A binder for this site on a Fis family transcriptional regulator from Burkholderiaceae faces a mixed surface. Greasy side chains lie among charged ones, mostly on helices, so covering the former risks stripping water from the latter.

Target sequence: MTRKASPTRAASAKSPRRRPKAMLRPIVPAKAGEISLDYHMTLEALRSGVANQYHVGSMAQAIYMAMLLNQRGYGSAVPELFRDAEGVILRCRQAGLDTGICVVDHDAYALLGQVLTLFDQQLAVTPVGELIAVNAKLKTLFSAANGHGDVDSENTA

Starting minibinder: MAIRKLSKEELYEVLLRNVSIFQRLAKKFGIKGISVKYFLKYLSYYAEAYEGSEEEFDEIFLEVLRRKGILDEFLKKEKEEEEEEEEEE

Co-folded model of the target and the binder:
């Protein structure tokens, strides 16, 4: 009964590389700039009052990405930054559902701008493998949060 | 629910800010321009919100690019991307 399923010599002898060397490096600057531009222009849409729930969701993604990367050691922001930013974007989301207008005020714009500035810095130094891992985690969290209500009912015709 | 509409003045100001962001980020990341199709796609939200015509939107946007000193660069990049699409098709 004391069967030991510990790693064998074969598993140890087959310890292939787990990641391509490219995943140990940050994303190239051109791609980082495109990602950064997308989020900063999203924030401008929220500031201008022309945003919709897509922009709100995109900004929430940036907030959670920055938070998870910060937790992994990429950045030194205090947790209050992310908590406050989440509060802002959730209130913006609710206002959009209630009124049709997704807008952030001056203080919210400045707060979200700080998060995006941190994220720009994170993109410059975070290995691609870490970005992929954090992004994958967020996809599962968003899928669980959405449930089934948004997906299949339109096929009744 | 109300959909916000942008006046001509409001559109001009928001486009100036978006182009300023574009220029700042291109400098920060060392990018020789950004995909024009990507940038134009994002601007469509402002075109939908503008109280005037799409033709007026285009004229205002081109004037913004002129004021920011990147009109020629933008038009050159747009032409290059169109030629790439035609060759692939």
């Amino acid at each position: 009964m004391t069967r030991k399923a510990s790693p064998t010599r074969a598993a140890s002898a087959k310890s292939p590389r787990r990641r391509p060397k490219a995943m140990l490096r940050p994303i190239v600057p051109a791609k980082a700039g495109e990602i950064s531009l997308d989020y900063h222009m999203t924030l401008e849409a929220l500031r201008s009052g022309v945003a919709n729930q897509y922009h709100v969701g995109s900004m929430a993604q940036a907030i959670y990405m920055a938070m998870l990367l910060n937790q992994r050691g990429y950045g030194s922001a205090v947790p209050e930054l992310f908590r406050d930013a989440e509060g802002v974007i959730l209130r913006c989301r609710q206002a959009g559902l209630d009124t049709g207008i997704c807008v952030v005020d001056h203080d919210a714009y400045a707060l979200l701008g700080q998060v995006l500035t941190l994220f720009d810095q994170q993109l410059a130094v975070t290995p691609v493998g870490e970005l992929i891992a954090v992004n994958a985690k967020l996809k599962t969290l968003f899928s669980a949060a959405n449930g089934h209500g948004d997906v299949d009912s339109e096929n009744t015709a | 629910m109300a959909i916000r509409k942008l006046s001509k003045e409001e559109l001009y100001e928001v486009l100036l800010r978006n182009v300023s962001i574009f220029q700042r980020l291109a400098k920060k990341f060392g990018i020789k321009g950004i995909s024009v199709k990507y940038f134009l796609k994002y601007l469509s939200y402002y075109a939908e919100a503008y109280e005037g015509s799409e033709e007026e939107f285009d004229e205002i946007f081109l004037e913004v690019l002129r004021r920011k000193g990147i009109l020629d660069e933008f038009l050159k990049k747009e032409k290059e991307e169109e030629e790439e699409e035609e060759e692939e098709e």

All structures and binding effects here are computed estimates, not measurements. Each trial makes one replacement in the parent, the best binder so far.

## Trial 1: Ile21→Met

Ile21, in the binder's first helix, packs against target Glu44. Does Ile21→Met bind more tightly than the parent?

Result: No, predicted binding is weaker. Methionine also reaches target His40 and Met41, but binder Leu25 loses target Ser36. The flexible chain may fit less snugly than branched isoleucine.

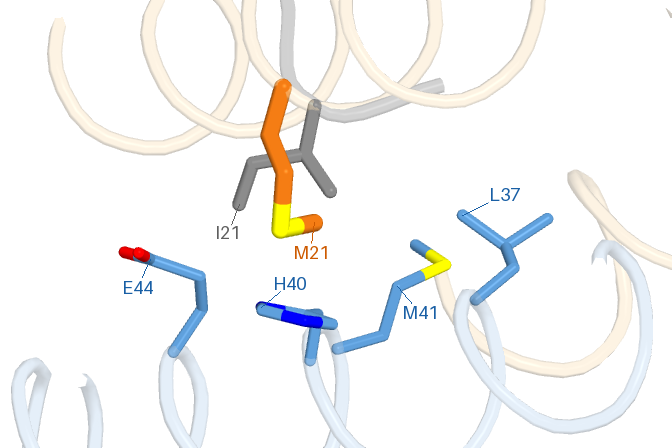
Ile21→Met near target His40, Met41 and Glu44, with the old side chain gray, the new one orange and target residues blue. In every panel, a dashed line is a polar contact in that particular model; the text follows the consensus of the predictions, so the two can differ.

## Trial 2: Arg24→Trp

Arg24, in the first helix, grazes target His40. How does the binder compare with the parent after Arg24→Trp?

Result: It is predicted to bind worse. Tryptophan rests against His40 and binder Leu43 gains target Met41, so the contacts leave the decline unexplained.

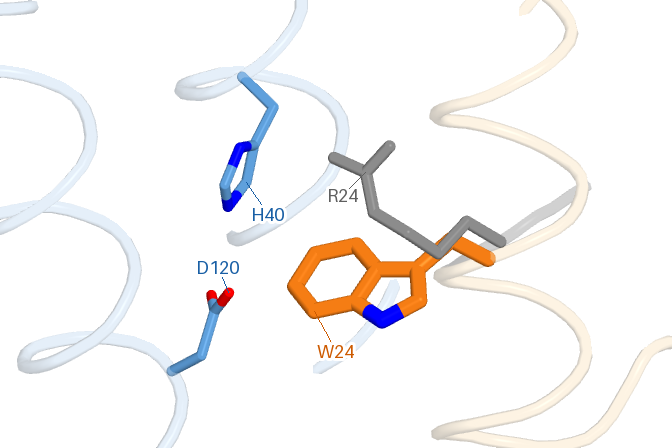
Arg24→Trp near target His40 and Asp120.

## Trial 3: Leu25→Met

Leu25, in the first helix, lies against target Ser36, Leu37 and His40. Is Leu25→Met worth synthesizing for tighter binding?

Result: No, it is expected to bind worse. Methionine keeps only Leu37, suggesting that leucine's forked end fills this spot better.

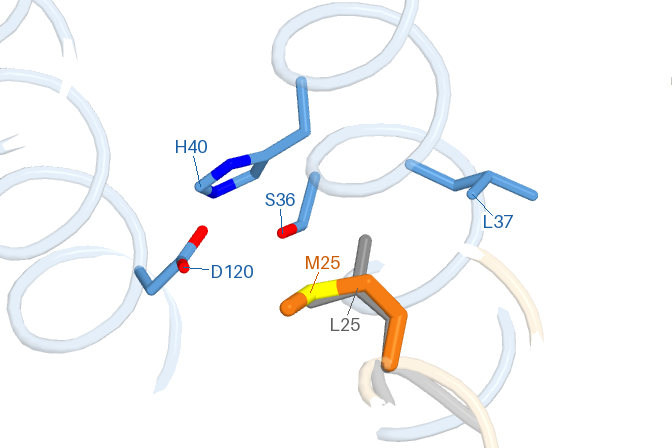
Leu25→Met near target Ser36, Leu37 and His40.

## Trial 4: Leu25→Pro

The parent's Leu25 still spans target Ser36, Leu37 and His40. Is the binder improved by Leu25→Pro?

Result: It appears not; predicted binding worsens greatly. Proline trades those partners for target Gly33. Lacking a backbone NH, it probably also strains the helix.

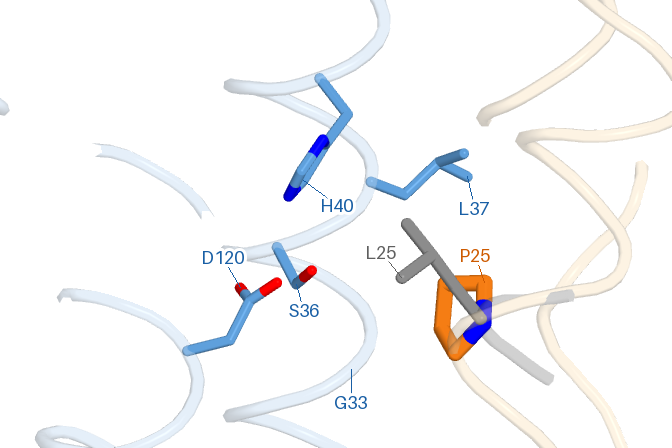
Leu25→Pro near target Gly33, Ser36, Leu37 and His40.

## Trial 5: Tyr38→Arg

Tyr38, in the binder's second helix, brushes target Glu34 and Asp38. Which binds more strongly, Tyr38→Arg or the parent?

Result: The variant is predicted to be stronger and becomes the parent. Arginine only skims Glu34, while binder Arg17 and Leu43 gain packing on target Glu44 and Met41, respectively. A flexible polar chain may suit this acidic patch better than a ring.

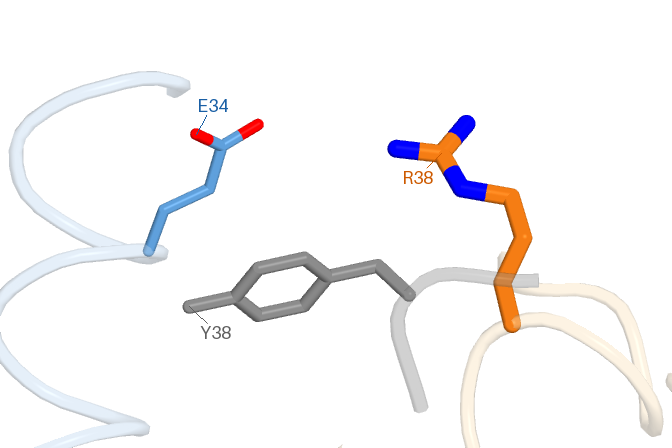
Tyr38→Arg near target Glu34, with the old binder laid onto the new pose.

## Trial 6: Tyr46→Arg

Tyr46, in the second helix, contacts target Ala45 and Val50 and hydrogen-bonds to the Ala45 backbone. Would Tyr46→Arg be worth keeping?

Result: No, predicted binding declines sharply. Arginine swaps those contacts for a hydrogen bond to target Ser48, and binder Lys28 loses its salt bridge to target Asp120. A charged chain seems a poor substitute for the ring and its hydroxyl.

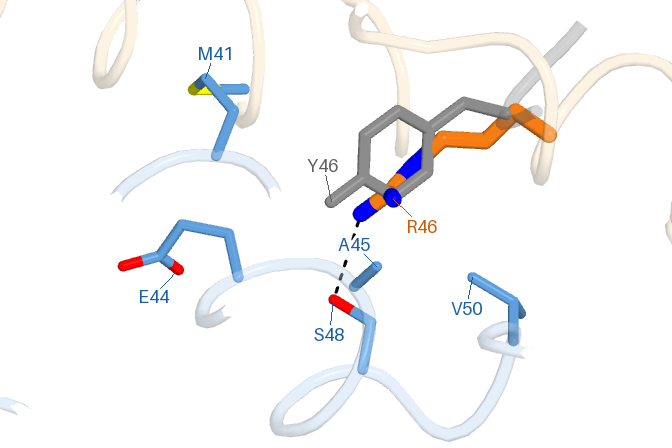
Tyr46→Arg near target Ala45, Ser48 and Val50.

## Trial 7: Tyr42→His

Tyr42, in the second helix, rests on target Leu37 and Met41. Does Tyr42→His bind more tightly than the parent?

Result: Yes, it is predicted to, and it is carried forward. Histidine gives up Leu37, keeps Met41, and both packs against and hydrogen-bonds to target Asp38. A smaller polar ring plausibly suits this border between greasy and acidic surface.

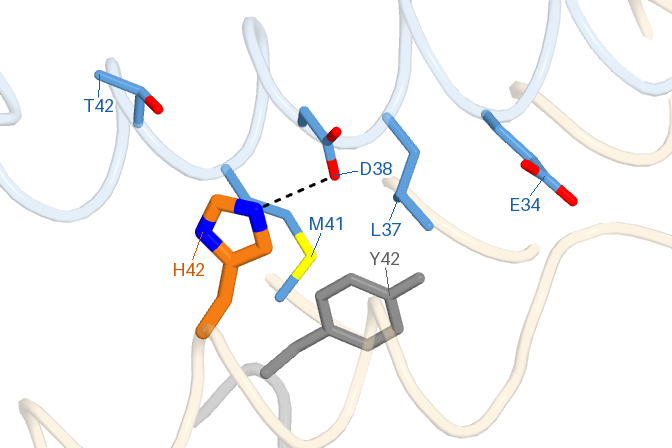
Tyr42→His near target Leu37, Asp38 and Met41.

## Trial 8: Tyr45→Phe

Tyr45, in the second helix, leans on target His55. How does the binder compare with the parent after Tyr45→Phe?

Result: Predicted binding is comparable, so the parent stays. Phenylalanine keeps His55 and adds target Ala45 and Val50, while binder Arg17 loses its salt bridge to target Glu44. The hydroxyl appears dispensable.

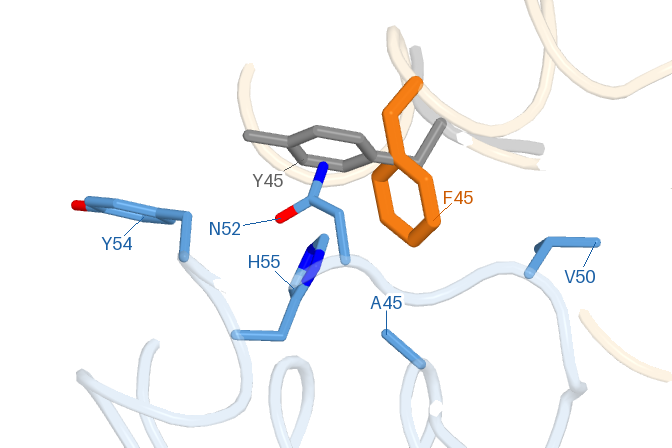
Tyr45→Phe near target Ala45, Val50 and His55.

## Trial 9: Arg38→Lys

In the current parent, Arg38 lies against target Glu34 and forms salt bridges with it and target Asp38. Is Arg38→Lys worth synthesizing?

Result: Probably not; computed binding looks unchanged. Lysine keeps the Glu34 packing but neither salt bridge, suggesting that the bridges contribute little.

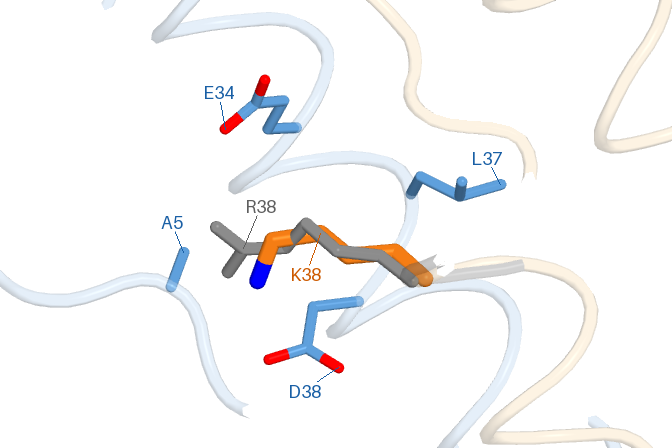
Arg38→Lys near target Glu34, Leu37 and Asp38.

## Trial 10: Gly33→Asn

Gly33, in the loop between the binder's first two helices, makes only glancing contact with target Glu34. Is the binder improved by Gly33→Asn?

Result: It appears so; predicted binding improves, and this becomes the parent. Asparagine nestles against target Pro29 and Ala30 and hydrogen-bonds to the Ala30 backbone, probably anchoring the loop as glycine could not.

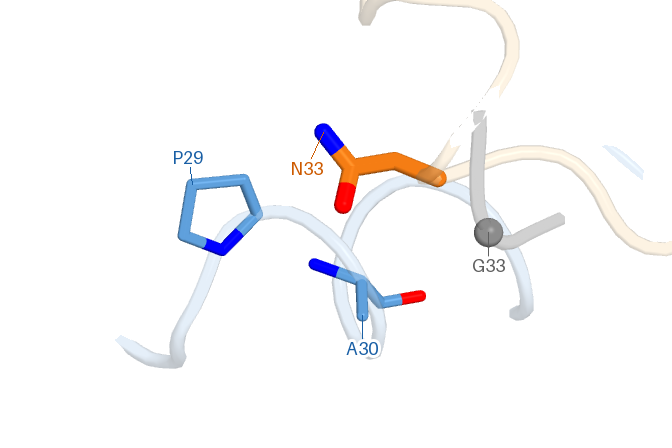
Gly33→Asn near target Pro29 and Ala30.

## Trial 11: Leu6→Lys

Leu6, in the binder's opening loop, lightly touches target Val50. Which binds more strongly, Leu6→Lys or the parent?

Result: The parent is predicted to be stronger. Lysine packs against Val50 and hydrogen-bonds to the backbone of target Ser48, but binder Asn33 loses its own hydrogen bond and its contact with target Pro29. That loss may outweigh the local gain.

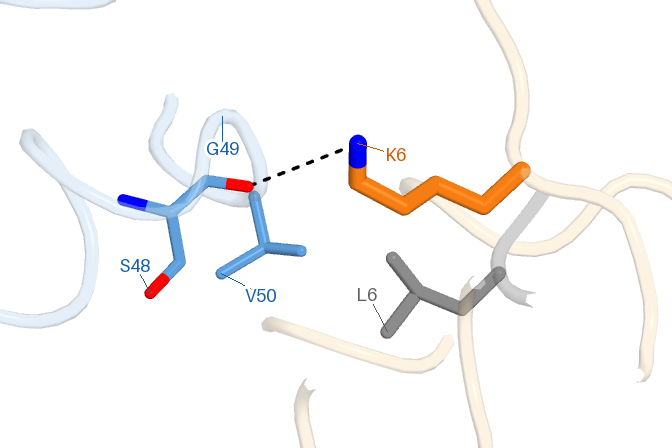
Leu6→Lys near target Ser48, Gly49 and Val50.

## Trial 12: Ala2→Asn

Ala2, in the opening loop, has no lasting contact with the target. Would Ala2→Asn be worth keeping?

Result: Not especially; predicted binding barely changes. Asparagine finds no steady partner either.

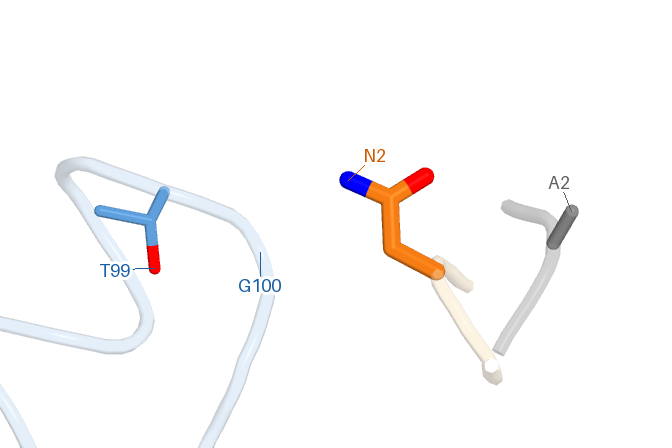
Ala2→Asn near target Thr99 and Gly100.

## Trial 13: Gln23→Lys

Gln23, in the first helix, has no consistent target partner. Does Gln23→Lys bind more tightly than the parent?

Result: No, predicted binding is essentially unchanged. Lysine also stays clear of the target, so its charge presumably matters little.

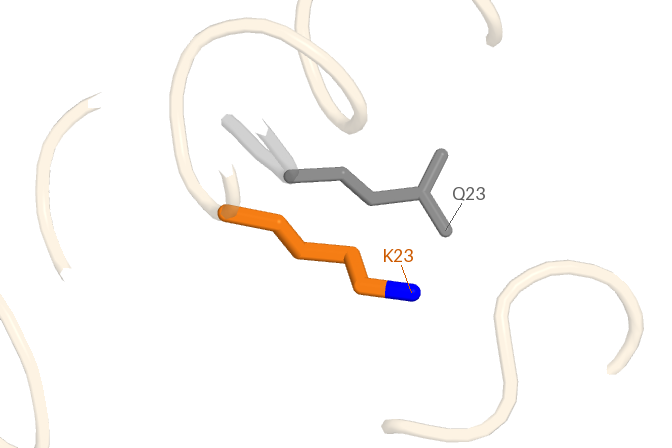
Gln23→Lys, with no target residue close enough to draw.

## Trial 14: Tyr46→Phe

Tyr46 now sits against target Ser48 and Val50, still hydrogen-bonded to the target's Ala45 backbone. How does the binder compare with the parent after Tyr46→Phe?

Result: It is predicted to bind worse. Phenylalanine contacts target Glu44, Ala45 and Val50 but cannot make the hydrogen bond, and binder Asn33 loses its hold on target Pro29 and Ala30. Together with the steeper fall for arginine, this suggests that both ring and hydroxyl matter.

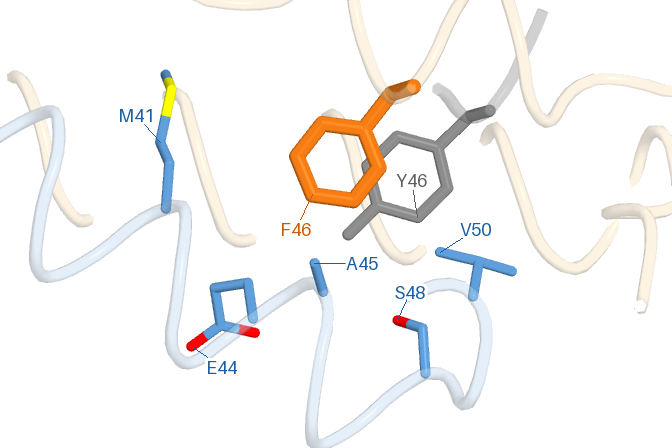
Tyr46→Phe near target Glu44, Ala45, Ser48 and Val50.

## Trial 15: Arg38→Gln

Arg38 still pairs with target Glu34 and Asp38. Is Arg38→Gln worth synthesizing?

Result: Probably not; predicted binding is about the same. Glutamine packs against target Glu34 and Leu37 and hydrogen-bonds to the Glu34 backbone. Positive charge therefore seems optional here.

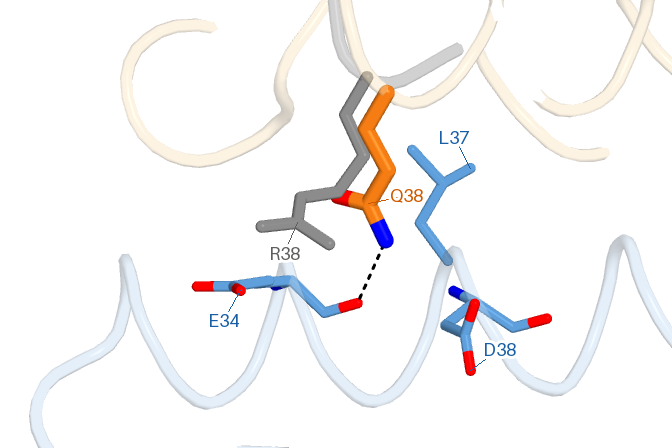
Arg38→Gln near target Glu34, Leu37 and Asp38.

## Trial 16: Ile21→Glu

Ile21 remains against target Glu44. Is the binder improved by Ile21→Glu?

Result: It appears not; predicted binding falls steeply. Glutamate sets a negative charge beside Glu44, the binder shifts position, and its Arg17 loses the salt bridge to Glu44. Repulsion is the likely cause.

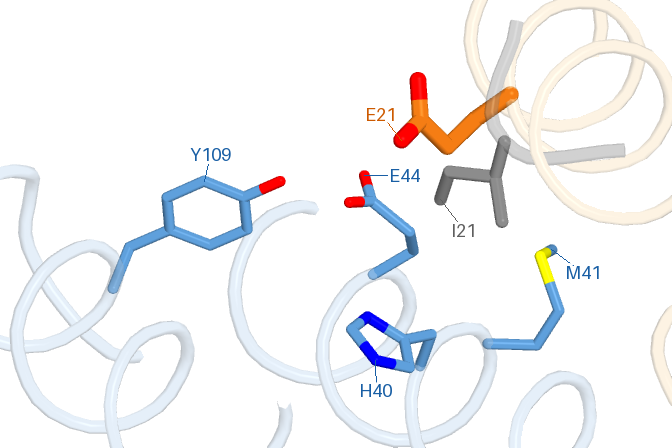
Ile21→Glu near target His40, Met41 and Glu44.

## The final design

The best design carries Tyr38→Arg + Tyr42→His + Gly33→Asn. It is predicted to bind far better than the starting binder, with a confidently modelled interface.

Final sequence: MAIRKLSKEELYEVLLRNVSIFQRLAKKFGIKNISVKRFLKHLSYYAEAYEGSEEEFDEIFLEVLRRKGILDEFLKKEKEEEEEEEEEE

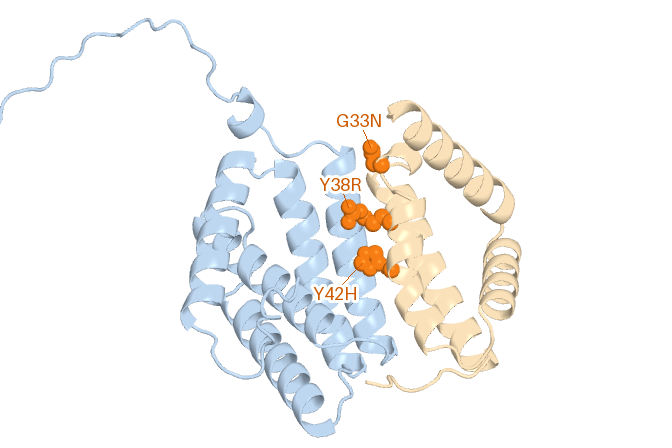
The whole final complex, with the target pale blue, the binder pale orange and the side chains that differ from the start as orange spheres.

## What this target wants

In the binder's first helix, the predictions favor branched nonpolar side chains: Ile21 against target Glu44, and Leu25 against target Leu37 and His40. Binder Arg17 and Lys28 form salt bridges with target Glu44 and Asp120, respectively, while binder Phe39 and Leu43 cover target Met41, though these four were never replaced.

In the loop and second helix, the predictions favor well-placed hydrogen bonds: Asn33 to the target's Ala30 backbone, His42 to target Asp38, and Tyr46 to the target's Ala45 backbone. Binder position 38 accepts a long polar chain, positive or neutral, and position 45 either tyrosine or phenylalanine. The replacements at 2 and 23 make little difference.

The predictions argue most strongly against glutamate at binder position 21, proline at 25 and arginine at 46. They also disfavor methionine at 21 or 25, tryptophan at 24, lysine at 6 and phenylalanine at 46.